Mutating a minibinder against a Pediococcus SIR2-like protein

The target is a SIR2-like domain-containing protein from Pediococcus, possibly just one domain of it.

Target sequence: MEKVNEKEIENCIKKFIHSDDKNLLIRGYFDIDKLVAVLSSVYNEEEVNQLLLVLGDTSVKDVPRLFNPAFIQPKFKNVKLDTKKYRFPNAEGVFTKWRSHINGVFGAGKDLAIFYPVEGVLFNSNDTDKFKSTLKNSRAKKSILITTNDFSNLTKKLYDSVDEVIIFDSSNANENNKELLKVIHRNFEFDKRELPY

The starting design is an 81-residue minibinder: MKAEELREYIVKLKGSPDFADSRETIEAAFAVLRKLMPDSEEAAGMQEYFQEVMKNMPVLPGGDQSILIDLLERKADRLER

Co-folded model of the target and the binder:
Amino acid sequence: MEKVNEKEIENCIKKFIHSDDKNLLIRGYFDIDKLVAVLSSVYNEEEVNQLLLVLGDTSVKDVPRLFNPAFIQPKFKNVKLDTKKYRFPNAEGVFTKWRSHINGVFGAGKDLAIFYPVEGVLFNSNDTDKFKSTLKNSRAKKSILITTNDFSNLTKKLYDSVDEVIIFDSSNANENNKELLKVIHRNFEFDKRELPY
Amino acid sequence: MKAEELREYIVKLKGSPDFADSRETIEAAFAVLRKLMPDSEEAAGMQEYFQEVMKNMPVLPGGDQSILIDLLERKADRLER
Repeated sequence: MEKVNEKEIENCIKKFIHSDDKNLLIRGYFDIDKLVAVLSSVYNEEEVNQLLLVLGDTSVKDVPRLFNPAFIQPKFKNVKLDTKKYRFPNAEGVFTKWRSHINGVFGAGKDLAIFYPVEGVLFNSNDTDKFKSTLKNSRAKKSILITTNDFSNLTKKLYDSVDEVIIFDSSNANENNKELLKVIHRNFEFDKRELPY
Repeated sequence: MKAEELREYIVKLKGSPDFADSRETIEAAFAVLRKLMPDSEEAAGMQEYFQEVMKNMPVLPGGDQSILIDLLERKADRLER
């Protein structure tokens, strides 16, 4: 498990893409910053030609709001699952939902599957087990799992299903994040609890 | 089994452009969900998780909002079957 900042995260993601490891989990308290870092890191990646964007427990209608911050100009507007292909400089991307693939074949022909968000599977052991099975049976060459704010110790359930865990600390990226991290630390200290990571 | 009250809160959550004002609506939605599903460990776990998010964040981040609404809708769908 490696803790990295905004200056280090892109290199760590690119090293993972070029490694023999199959599955990466990225945790961190700052929701969209992780998704932006991943999408920015793979945008021009030569080894990623077939991209699968796997929506967790989220509506396809939320994709523009959640994903467009990674792009200079808004890229997504009315997203269609499964059949519509979305152009990246070196890749072709398709959106799908992980729950559509429970007990099915998943990821064939894909160089990278990006799962976001993943927390919804953590509240129910049956869902967690089904998600782990989906990930284990995935035919994609590599997968990256991305959390939202991730204040749960339950996310550790995924650790036995991934090869790498990165903790992305973007608190120094701006003053708002610095203040938010202070609030998080104070709340856990007040409650006499340890931070979940 | 009737999930109408839960649906009304879900509609309120979808209609709020600023999720910071949704704390009371979220708490009310979970109060209804817990009444309708008193033995659900999932409902209890969801409530605990989103209470922690609301405690630490001045607004509910976009991805957490999306998870919340999607899961609540699935619970409402389940209750209506």

The site is formed mostly by helices and loops. It offers hydrophobic side chains such as Phe123, Phe151 and Leu180 among many charged ones, including Asp31, Asp57, Asp62, Arg65 and Arg193. The binder meets it with helices 3 and 4 and the loop between them. All structures and binding outcomes here are computed, and none is measured.

The first mutant is Y49N, in helix 3. The binder's Tyr49 lies against the target's Glu119, Phe123 and Ser152 and hydrogen-bonds to Thr148 and the Asp150 backbone. The mutation is predicted to be beneficial and is carried forward. Asn49 keeps contact with Phe123 and hydrogen-bonds to Ser152, while the binder's Glu41 reaches the target's Asn124 and Ser125. A smaller side chain may let the helix settle more comfortably.

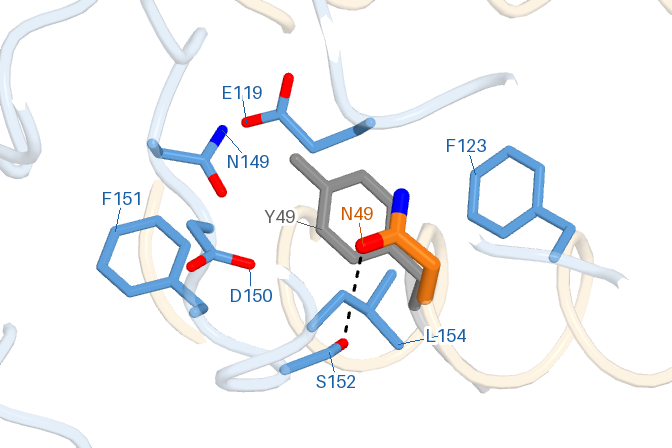
Y49N near the target's Glu119, Phe123 and Ser152, with the old side chain in gray, the new one in orange and target residues in blue. Only one of the repeated predictions is pictured each time, with dashes for its possible hydrogen bonds; the text goes by what most predictions agree on, which may be fewer bonds.

N49H alters the same position, where asparagine contacts the target's Phe123 and Ser152. It is predicted to be neutral, so Asn49 stays. Histidine rests on Glu119 and Phe123 without bonding to Ser152, which suggests that modest size matters more than that hydrogen bond.

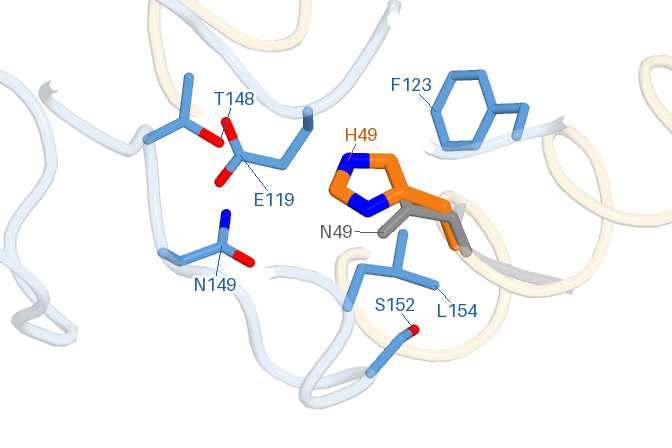
N49H with the target's Glu119, Phe123 and Ser152.

D70F and R74P come together in helix 4. The binder's Asp70 touches the target's Asp57 and Thr58 and forms a salt bridge with Lys97, while its Arg74 pairs with Asp57 and lies against Arg99. The modelled interface deteriorates sharply. Phe70 still touches Asp57 and Thr58, but the salt bridges are gone and Pro74 has no lasting contact. Lost charge pairing or a helix distorted by proline could be responsible.

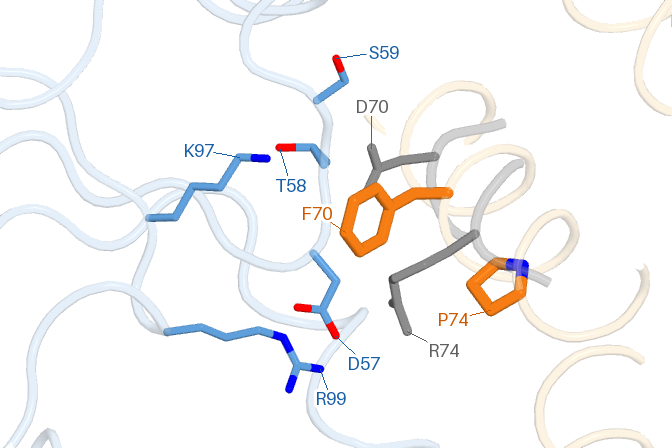
D70F and R74P with the target's Asp57, Thr58, Lys97 and Arg99.

The next mutant combines E42L and L71E. The binder's Glu42 touches the target's Asn124 near Asp127, and its Leu71 rests on Asp57 and Phe123. The result is a large predicted loss, with no reliable placement of the binder. A carboxylate beside Asp57 and an aromatic ring is plausibly unfavorable, though either mutation could be at fault.

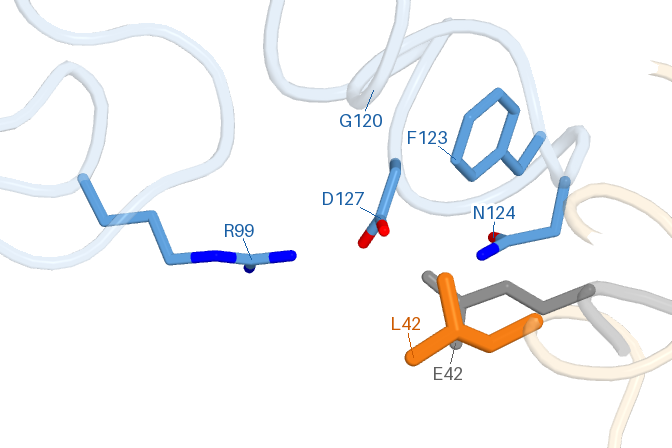
E42L with the target's Phe123, Asn124 and Asp127.

G62D and G63Y replace the glycines that begin helix 4, whose backbones hydrogen-bond to the target's Arg65 and Asp31, respectively. This mutant is predicted to bind far worse, and its position on the target is uncertain. Tyrosine may be too large where the backbone approaches so closely, but its effect cannot be separated from the aspartate's.

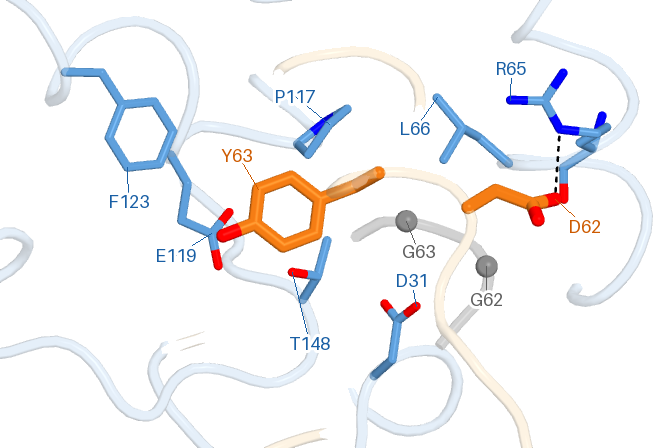
G62D and G63Y with the target's Asp31, Arg65 and Pro117.

E52D and N56Q lie in helix 3. The binder's Glu52 forms a salt bridge with the target's Arg193, and its Asn56 touches Phe151 and Ile184 and hydrogen-bonds to Asn187. The pair is expected to hurt badly. Both polar interactions survive, and Gln56 trades Ile184 for Phe188. Farther along, the binder's Glu41 and Asn49 lose the contacts gained with Y49N, so the helix may have shifted.

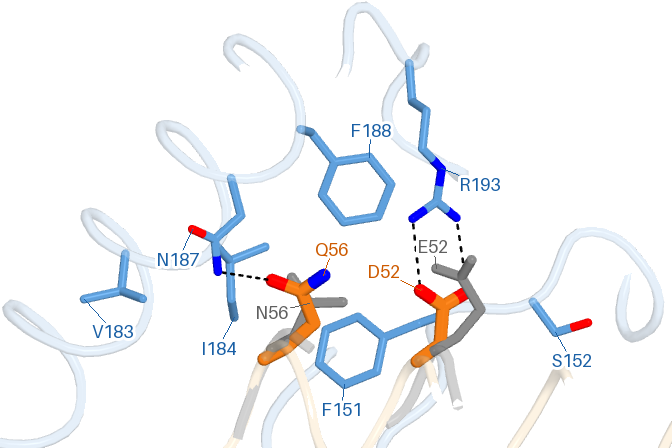
E52D and N56Q with the target's Phe151, Asn187, Phe188 and Arg193.

S66H changes a binder serine that hydrogen-bonds to the target's Thr58 and Asp62. It is predicted to be strongly deleterious. Histidine keeps the bond to Asp62 and presses against Thr58 and Leu66, but distant contacts disappear, including that of the binder's Met57 with the target's Leu180. The ring probably needs more room than this spot allows.

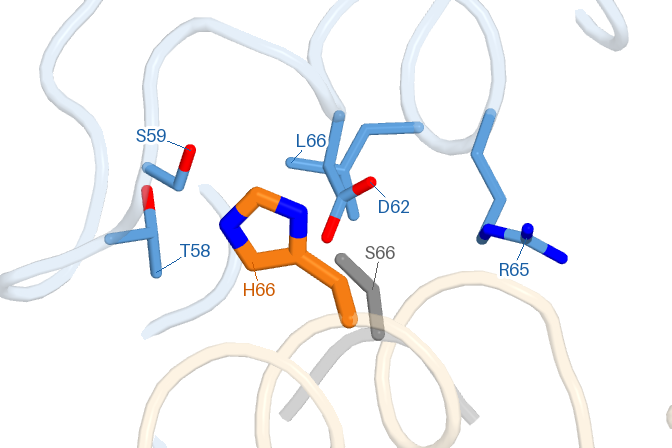
S66H with the target's Thr58, Asp62 and Leu66.

G63A adds a methyl group to the binder glycine whose backbone bonds to the target's Asp31. The modelled interface is about as good as before, and the mutation is not kept. Ala63 touches Pro117 and Thr148 but lacks the bond to Asp31, perhaps an even exchange.

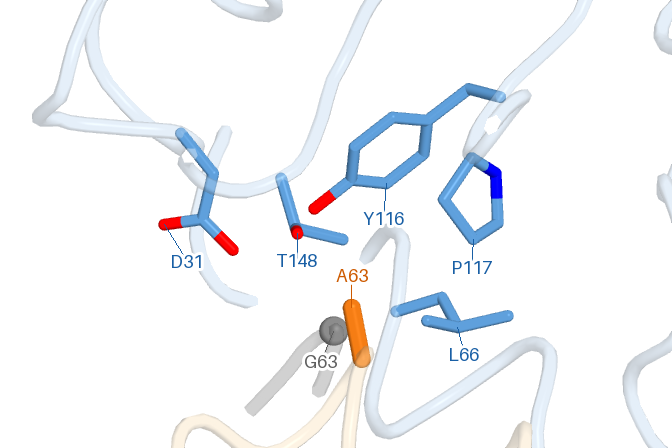
G63A with the target's Asp31, Pro117 and Thr148.

M46W and L71H both affect binder residues that rest on the target's Phe123, with Leu71 also touching Asp57. A large loss is predicted. Trp46 spreads across Glu119, Gly120 and Phe123, whereas His71 makes no consistent contact. The tryptophan may crowd the interface, or the leucine's nonpolar contact may be missed.

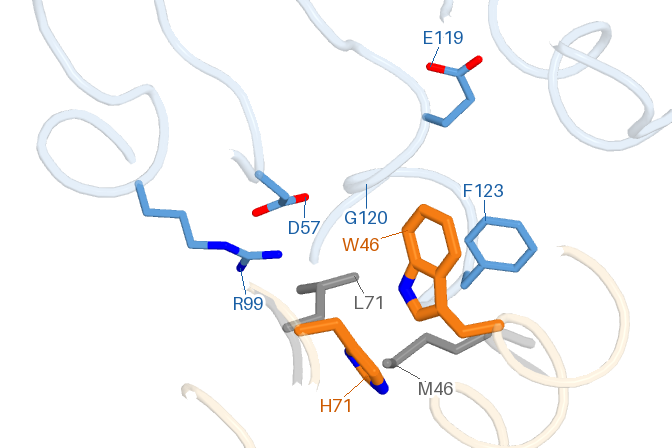
M46W and L71H with the target's Asp57, Glu119, Gly120 and Phe123.

D64S and S66N follow. The binder's Asp64 hydrogen-bonds to the target's Thr148 and Asn149, and its Ser66 to Thr58 and Asp62. Predicted binding is much worse, and no dependable pose emerges. Although both replacements are polar, their different lengths may spoil the hydrogen-bond geometry.

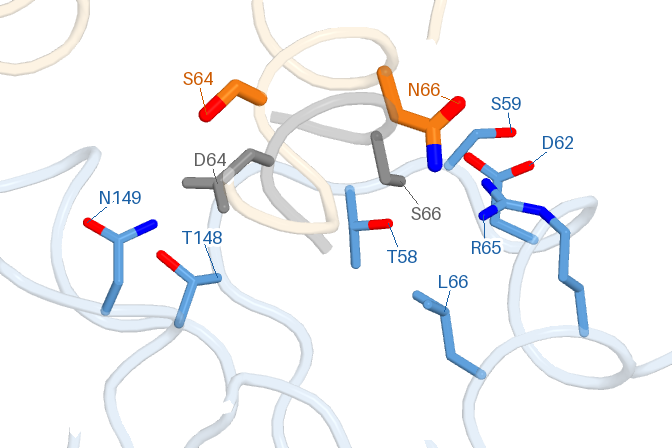
D64S and S66N overlaid on the earlier design's pose, with the target's Thr58, Asp62, Thr148 and Asn149.

E48L replaces a helix 3 glutamate that only grazes the target's Ser152. It is expected to hurt severely, leaving the binder without a convincing position. The contacts do not explain this.

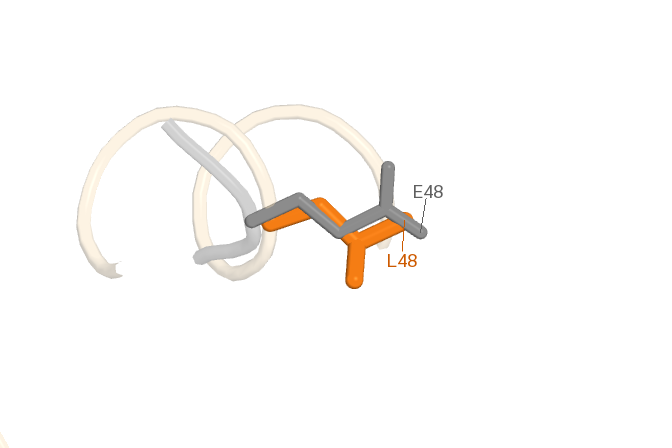
E48L overlaid on the earlier design's pose, with no target residue close enough to be drawn.

D64E is paired with R74W. The binder's Asp64 bonds to the target's Thr148 and Asn149, and its Arg74 pairs with Asp57 beside Arg99. The modelled interface deteriorates greatly, with no trustworthy pose. Glutamate may overreach its partners, and tryptophan cannot form a salt bridge, but their separate costs are unknown.

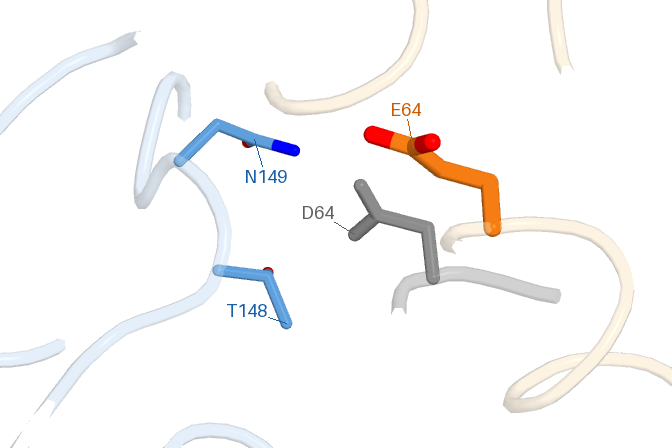
D64E overlaid on the earlier design's pose, with the target's Thr148 and Asn149.

K55R and G62E are tried together. The binder's Lys55 forms a salt bridge with the target's Asp191 and a backbone hydrogen bond with Asn187, and the backbone of its Gly62 bonds to Arg65. The mutant is predicted to bind better and becomes the best design so far. Arg55 keeps the Asn187 bond, gives up Asp191 and lies against Arg193. Glu62 forms a salt bridge with Arg65, touches Ile32 and bonds to Asp31 through its backbone. The binder's Lys14 also pairs with the target's Asp62. The new charge pairs are a plausible cause, though neither mutation is tested alone.

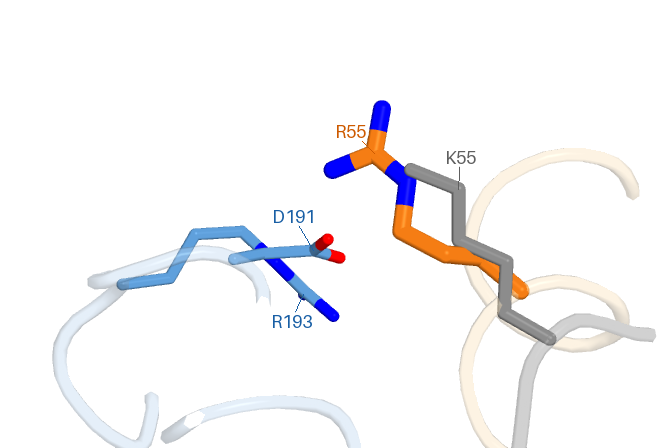
K55R with the target's Asp191 and Arg193.

E52D now appears by itself, shortening the binder glutamate that touches the target's Phe151 and pairs with Arg193. It is predicted to be neutral, and Glu52 stays. Aspartate keeps both interactions and adds a hydrogen bond to Ser152, so either acid seems to serve. This casts suspicion on N56Q in the earlier pair, although the surrounding design has since changed.

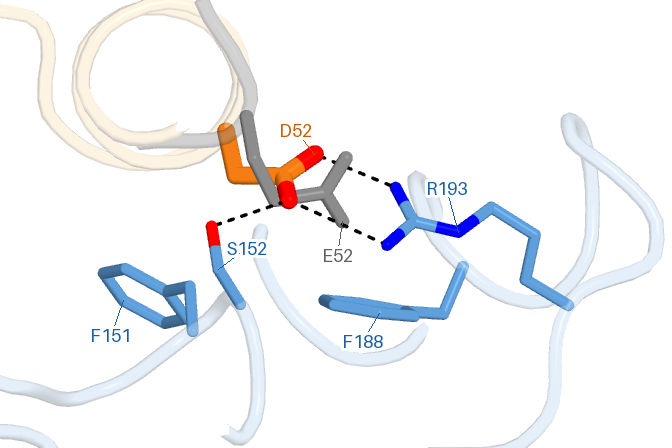
E52D with the target's Phe151, Ser152 and Arg193.

K14R and E62F alter the binder's Lys14, which pairs with the target's Asp62, and the binder's Glu62, which pairs with Arg65 and touches Asp31 and Ile32. The predicted loss is large. Arg14 only brushes the target, while Phe62 lies against the target's Asp62, Arg65 and Leu66. Nonpolar contact apparently fails to make up for the lost salt bridges.

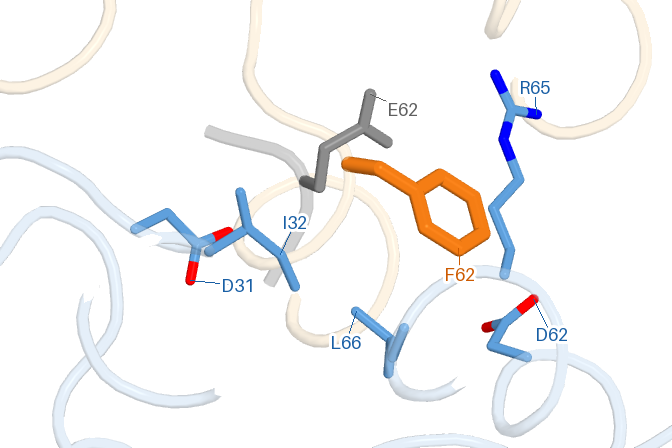
E62F with the target's Asp31, Ile32, Asp62, Arg65 and Leu66.

The best design overall carries Y49N, K55R and G62E. Its modelled interface is confident, and it is predicted to bind far better than the starting design.

Final sequence: MKAEELREYIVKLKGSPDFADSRETIEAAFAVLRKLMPDSEEAAGMQENFQEVMRNMPVLPEGDQSILIDLLERKADRLER

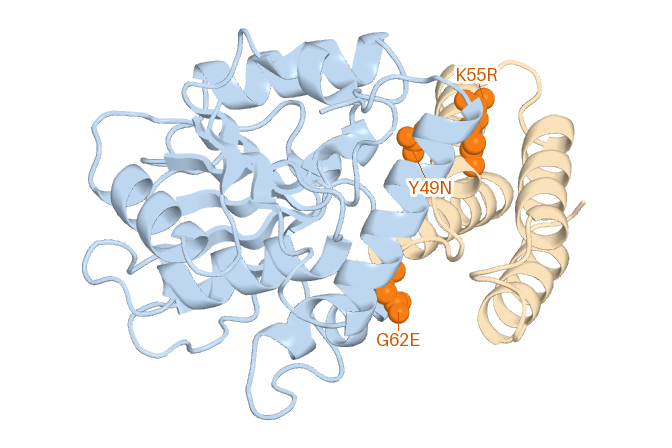
The whole final complex, with the target in pale blue, the binder in pale orange and side chains that differ from the start as orange spheres.

The predictions favor a binder that covers the target's hydrophobic residues with moderately sized side chains: Met46 and Ile67 on Phe123, and Met57 and Pro58 on Leu180. Binder position 49 does better with asparagine or histidine than with tyrosine, and Asn56 beside the target's Phe151 is worth keeping. Near the start of helix 4, the models favor short side chains, with glycine or alanine at 63, aspartate at 64 and serine at 66.

Around these, the predictions favor complementary charges: either acid at binder position 52 for the target's Arg193, Glu62 for Arg65, Asp70 for Lys97, Arg74 for Asp57 and Lys14 for Asp62. They argue against histidine at binder position 66 and leucine at 48. Aromatics at 46, 62, 63, 70 and 74, proline at 74 and polar replacements for Leu71 also look risky, though that evidence comes only from paired mutations.